Engineer: The target is a DUF1840 domain-containing protein from Burkholderiaceae: MIHQFQTKNAAPVIMLDDLTHRIFNAIGRPFENQGIFLPEQIPGYIERLQAAINAEQNSATSSSASDDDDQSAGLSPLGRRAYPFLELLRRAQESQEPVIWGT

The starting binder is a nanobody, numbered sequentially along the chain rather than by an antibody scheme: QLQLQESGPGLVKPSETLSLTCTVSGGSVSNSGYIWGWIRQPPGKGLEWIGHIYSSGRPYYNPSLENRVTISVDTSKNQFSLKLSSVTAADTAVYYCARIALEPHPGDESFVRGQGTLVTVSS

Modelled complex:
Amino acid sequence: MIHQFQTKNAAPVIMLDDLTHRIFNAIGRPFENQGIFLPEQIPGYIERLQAAINAEQNSATSSSASDDDDQSAGLSPLGRRAYPFLELLRRAQESQEPVIWGT
Amino acid sequence: QLQLQESGPGLVKPSETLSLTCTVSGGSVSNSGYIWGWIRQPPGKGLEWIGHIYSSGRPYYNPSLENRVTISVDTSKNQFSLKLSSVTAADTAVYYCARIALEPHPGDESFVRGQGTLVTVSS
Repeated sequence: MIHQFQTKNAAPVIMLDDLTHRIFNAIGRPFENQGIFLPEQIPGYIERLQAAINAEQNSATSSSASDDDDQSAGLSPLGRRAYPFLELLRRAQESQEPVIWGT
Repeated sequence: QLQLQESGPGLVKPSETLSLTCTVSGGSVSNSGYIWGWIRQPPGKGLEWIGHIYSSGRPYYNPSLENRVTISVDTSKNQFSLKLSSVTAADTAVYYCARIALEPHPGDESFVRGQGTLVTVSS
């Protein structure tokens, strides 16, 4: 299933179920097929998503299972895949607009 | 079972005030775990957040609209309302009221909206 996330004055971000659920787990928010991030919630979600990206990257470098991904890339899989969504959150924060999905 | 129902005139003349009421049943507008909001969708466009109000009566408005918007709560009628002044054709949209959870939890709907009501601004 595809989910489209939108905020005023920015291009929408489209994500598949697996990435969407990973991001919502990372920010500590249950996923629903429709919802809203209020402007006052967005700074906390940015912080949590960035923290999860950092934590995944640190775990990958200190893990004993060091050969299961592309360590030469230098970025975590979550960091690469979530970047468009993180940018959407940052634009919504700048504009004091919500992020809405599931129309 | 929670239900939200928008009511109000479907036709408003330019420069007048658009006025809508959301009647809440199966829940309470006084519940501090939720906030109560208005969003709209102009024809062929994306959703636009208008604003919301806490159970305490404290509102928060979209900065692009804040000079024209008033949202209020009537706890005795279990309703909340929207007034949008000085309307133009650009304010023609489907208007939705909504309940939004402050702290979303698994198994509880964090965003519930009404069916929507079309408001047309026309001479």

What does the site look like?

Analyst: Every structure and outcome here is a computed prediction, with nothing measured in an assay. The binder's CDR3 lies along target loop residues R29, P30, E32 and Q34 and reaches the strand at G35 and I36. CDR2 meets target P39 and E40 in a helix, and CDR1 touches target L38. The framework covers target K8, E97, P98, I100 and T103.

Engineer: What happens with I35->M in the binder's CDR1 and H52->Y in CDR2?

Analyst: The mutant comes out behind the start in the prediction. Binder I35 rests against target L38, and H52 hydrogen-bonds to target E40. The longer replacements may fit poorly, but the mutant cannot be placed reliably. The start remains the current lead.

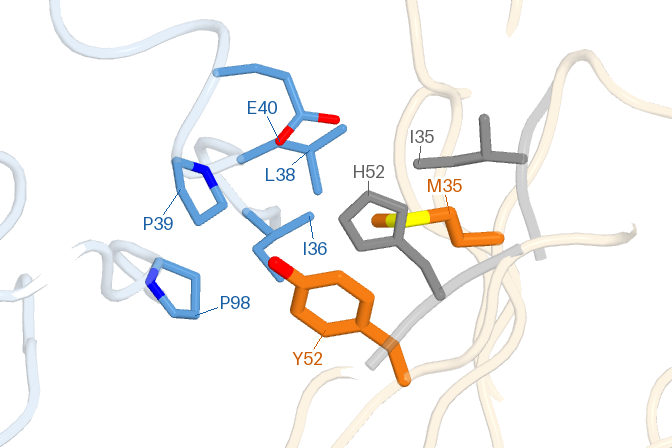
I35->M and H52->Y near target L38 and E40, with old side chains gray, new ones orange and target residues blue. In every panel, a dashed line is a polar contact in that particular model; the description keeps to bonds found in a majority of the models.

Engineer: And Y60->A in CDR2 with S110->K in CDR3?

Analyst: That is expected to reduce affinity greatly. In the current lead, Y60 lies against target P39 and E40, while S110 hydrogen-bonds to target R29 and E32. The new arrangement is uncertain. Alanine gives up packing surface and lysine could repel the arginine, so either swap might be responsible.

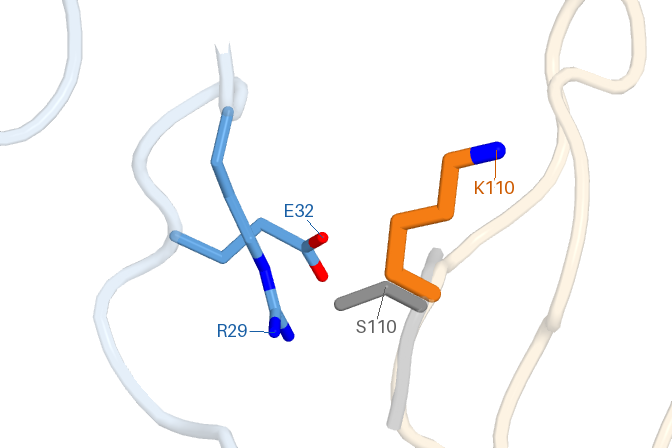
S110->K laid onto the earlier design's pose, beside target R29 and E32.

Engineer: What about F111->I in CDR3?

Analyst: It is predicted to be severely damaging. The binder's phenylalanine covers target Q34, G35 and I36, and no dependable pose emerges with isoleucine. Glycine leaves the strand's backbone exposed, which probably suits a flat ring better than a short, branched side chain.

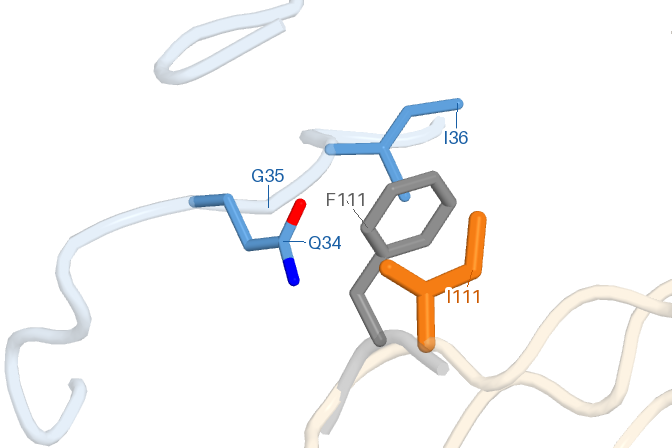
F111->I beside target Q34, G35 and I36.

Engineer: How does Y54->S in CDR2 fare with D108->H in CDR3?

Analyst: Predicted affinity is about unchanged, and the current lead stays. Serine loses the tyrosine's hydrogen bond to target E40, while binder position 108 only grazes target E32 either way. That bond seems dispensable, unless the two swaps offset each other.

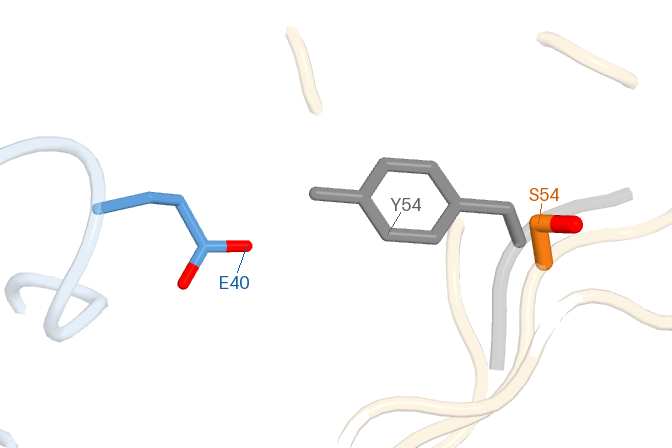
Y54->S beside target E40.

Engineer: What do H105->E and S110->A do in CDR3?

Analyst: Together they are expected to enhance affinity, and this mutant becomes the current lead. Alanine gives up serine's side-chain hydrogen bonds to target R29 and E32 but keeps the backbone bond to E32, and binder F111 adds another to that residue. Position 105 still only brushes target P30. Elsewhere, binder E48, Y60 and N62 lose contacts with target K8, P39 and E97, respectively, so the contacts do not readily explain the gain.

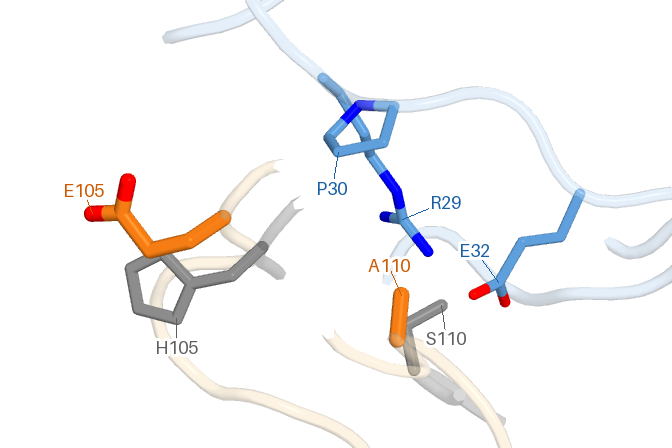
S110->A and H105->E with target R29, P30 and E32.

Engineer: And P104->Y, in the same loop?

Analyst: The prediction puts it far behind. Binder P104 sits against target R29, and the tyrosine mutant has no trustworthy placement. Proline restricts the backbone, so it may be holding CDR3 in a shape that fits the target loop.

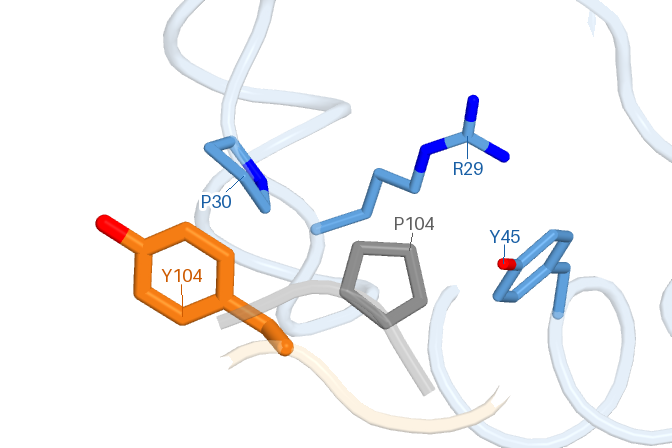
P104->Y with target R29, P30 and Y45.

Engineer: Suppose CDR2 takes H52->F and Y60->L.

Analyst: A large drop in affinity is expected. Binder H52 touches target L38 and hydrogen-bonds to E40, whereas phenylalanine cannot form that bond and meets target I36 instead. Position 60 trades a faint contact with target E40 for packing against P39, and binder W49 gains target I100. Losing a polar partner for the glutamate is a plausible cost, though neither swap is isolated.

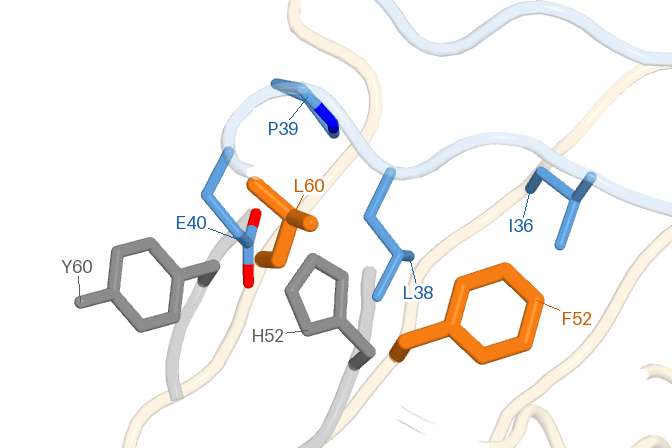
H52->F and Y60->L among target I36, L38, P39 and E40.

Engineer: What about Y60->I with D108->H?

Analyst: This pair is predicted to be advantageous, and both swaps enter the current lead. Isoleucine packs against target E40, which tyrosine hardly reaches, while position 108 stays marginal to target E32. In the framework, E48 regains its salt bridge to target K8, N62 regains its hydrogen bond to target E97, and P63 meets target Q96. Binder L102 and F111 lose their backbone bonds to the target. Isoleucine may let the framework settle closer, but the credit belongs to the pair.

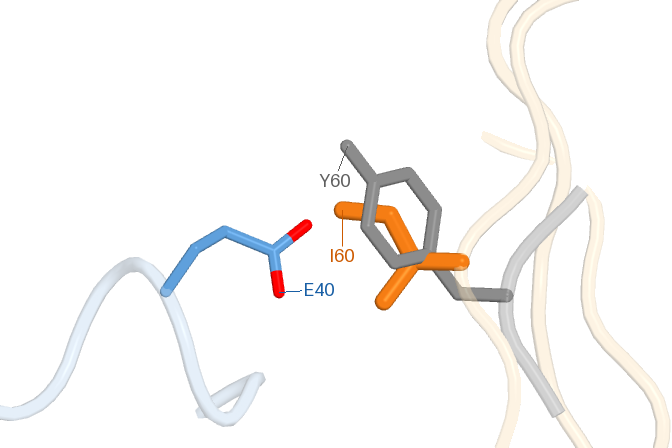
Y60->I beside target E40.

Engineer: How does P104->Y behave on this background?

Analyst: It comes out behind in the prediction. Tyrosine leans on target P30 instead of R29, and binder P106 loses its own contact with P30. Binder N62 and P63 also lose their partners, although F111 recovers its backbone bond to target E32. Both backgrounds thus favor proline, perhaps for its compact, rigid ring.

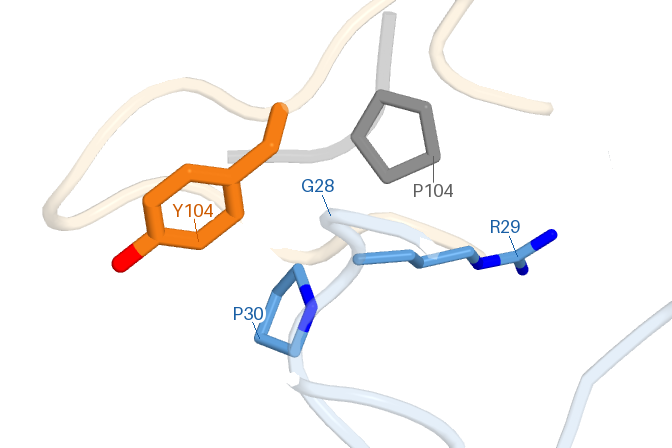
P104->Y with target G28, R29 and P30.

Engineer: And I60->H together with A110->P?

Analyst: Those swaps are predicted to be highly damaging. In the current lead, I60 contacts target E40 and the backbone of A110 bonds to target E32. Proline has no amide hydrogen to donate, which could break that bond, but the mutant's pose is too uncertain to tell.

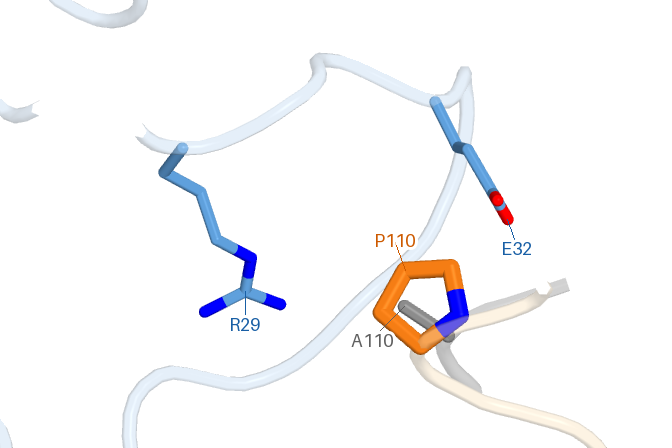
A110->P near target R29 and E32.

Engineer: What does G33->N do in CDR1?

Analyst: It is predicted to be tolerated, with no real change, and is not carried forward. Neither residue makes a lasting contact with the target, which probably explains the indifference.

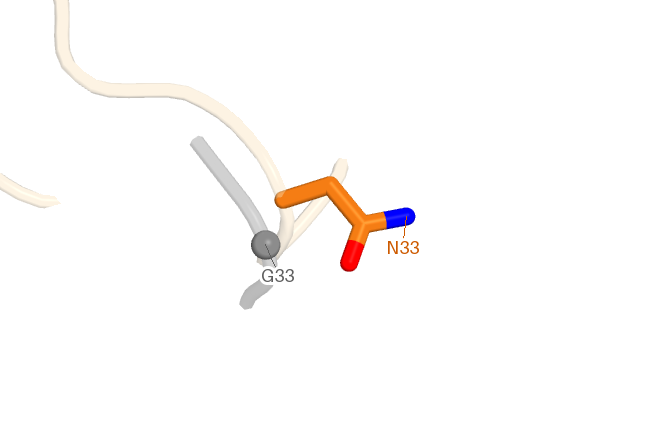
G33->N, with no target residue close enough to be drawn.

Engineer: How about E105->D and H108->T?

Analyst: They are expected to reduce affinity. Before and after, these binder positions only skim target P30 and E32, respectively, so the local contacts explain little. Binder I60 does lose its packing against target E40, suggesting an indirect effect on how the nanobody sits.

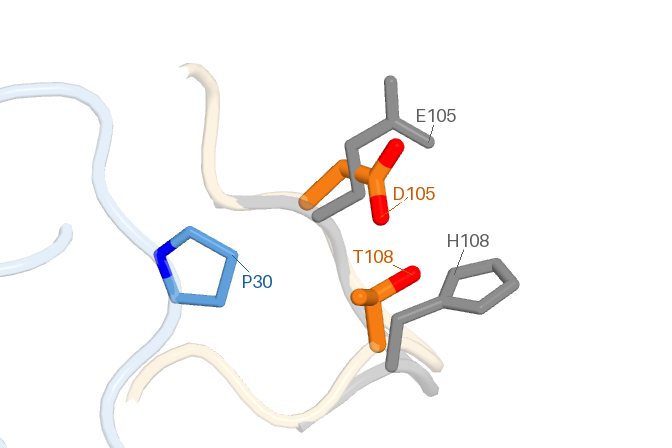
E105->D and H108->T near target P30.

Engineer: What happens with I60->K?

Analyst: The mutant falls behind in the prediction. Lysine forms a salt bridge with target E40, and binder L102 regains its backbone bond to target Q41. However, binder H52 comes away from target L38, and P63 from target Q96. Pairing charges means stripping water from them, so the bridge may not repay the lost packing.

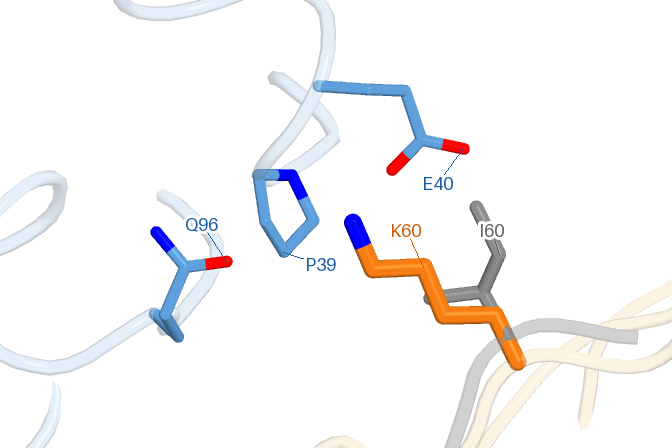
I60->K with target P39, E40 and Q96.

Engineer: And I35->A in CDR1?

Analyst: That comes out ahead in the prediction and joins the current lead. Alanine keeps only a trace of isoleucine's contact with target L38, but binder S64 gains a hydrogen bond to target K8, and L102 a backbone bond to target Q41. A smaller side chain may let the surrounding interface seat better, which would also fit the earlier mutant carrying methionine here.

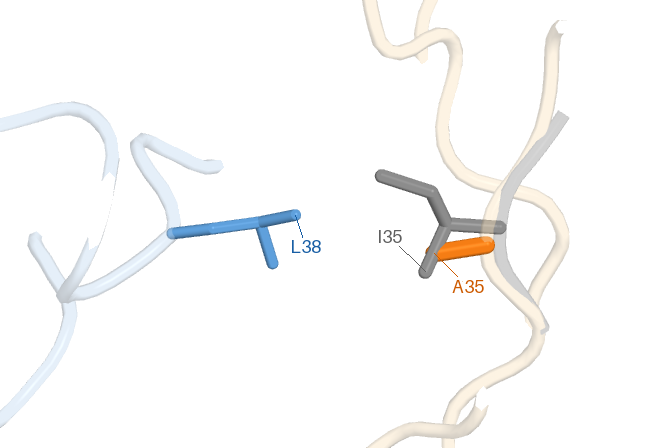
I35->A beside target L38.

Engineer: What about H108->Y with F111->M?

Analyst: The pair is predicted to be damaging. Binder position 108 remains at the fringe of target E32. Methionine keeps the contacts with target G35 and I36 but misses Q34. Given the isoleucine result at 111, the missing ring is a likely cause, though the tyrosine may contribute.

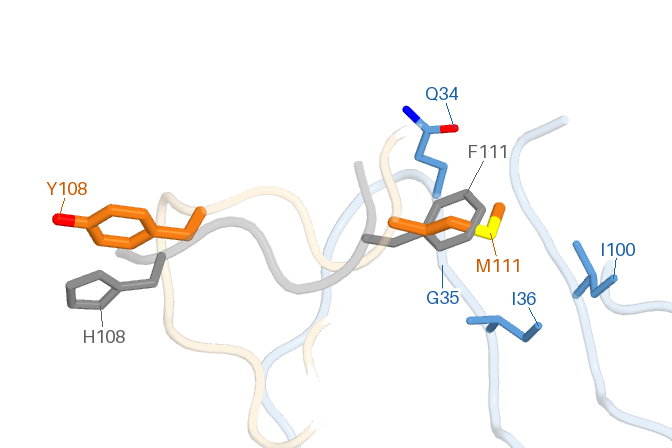
F111->M and H108->Y with target Q34, G35, I36 and I100.

Engineer: Suppose CDR3 takes P106->Y and A110->Y.

Analyst: Expected affinity falls sharply. Binder position 106 loses its hold on target P30. Y110 keeps the backbone bond to target E32 and spreads across R29, P30 and E32. That added surface evidently does not compensate, perhaps because the loop needs its proline or has little room for bulk.

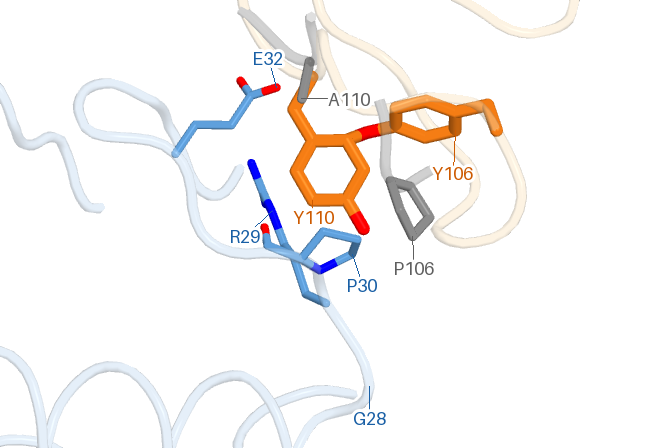
A110->Y and P106->Y with target G28, R29, P30 and E32.

Engineer: And H108->G with A110->P?

Analyst: This mutant lands far behind in the prediction. Proline touches target P30 and E32 but lacks alanine's backbone bond, while position 108 stays peripheral. Binder A101 and R113 gain hydrogen bonds to target Q41 and Q34, yet the framework loses contacts involving E48, N62 and P63. Both mutants with P110 fare badly, which points to the backbone bond, although each carries another swap.

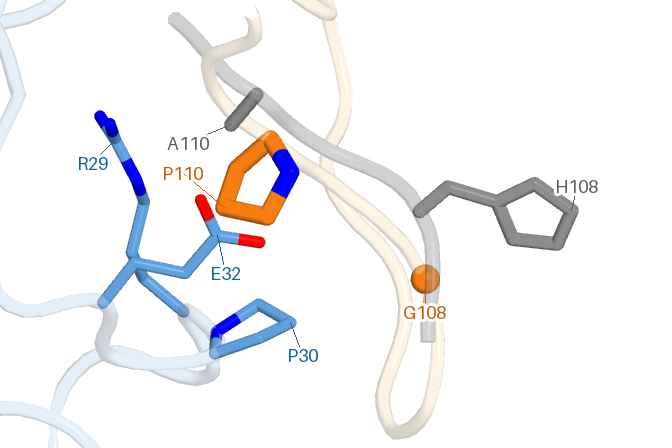
A110->P and H108->G near target R29, P30 and E32.

Engineer: Which design is best overall?

Analyst: The one carrying I35->A, Y60->I, H105->E, D108->H and S110->A. It comes out far ahead of the start in the prediction, with moderate confidence in its modelled interface. Its sequence is: QLQLQESGPGLVKPSETLSLTCTVSGGSVSNSGYAWGWIRQPPGKGLEWIGHIYSSGRPIYNPSLENRVTISVDTSKNQFSLKLSSVTAADTAVYYCARIALEPEPGHEAFVRGQGTLVTVSS

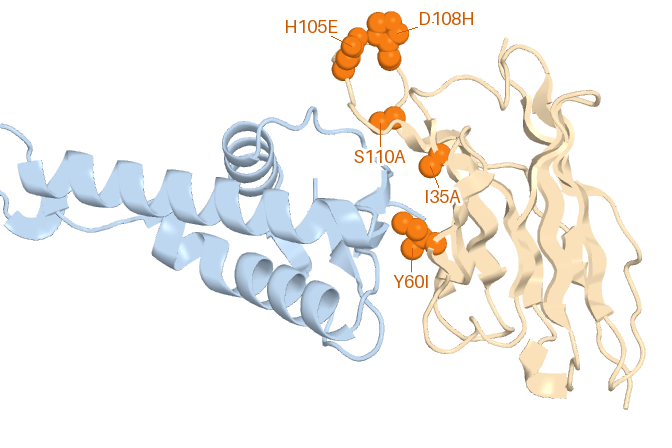
The whole final complex, target pale blue and binder pale orange, with side chains that differ from the start as orange spheres.

Engineer: So what does this target want from a binder?

Analyst: In CDR3, the predictions favor phenylalanine at 111 over target Q34, G35 and I36, and proline at 104 against target R29. Single swaps support both. Paired swaps suggest keeping proline at 106 against target P30, and a small residue at 110 whose backbone can bond to target E32.

Around target E40, they favor a hydrogen-bonding histidine at binder position 52 and isoleucine at 60, while the bond from Y54 appears less important. Near target L38, alanine is preferred to isoleucine at binder position 35. The framework also contributes, with E48 and S64 meeting target K8, W49 on target P39 and P98, and N62 on target E97, though no swap tests those positions.

The predictions argue against replacing the ring at 111, putting tyrosine in place of the CDR3 prolines, or using lysine at 60, and probably against proline or bulk at 110. An added contact is worth judging by what it costs across the rest of the interface.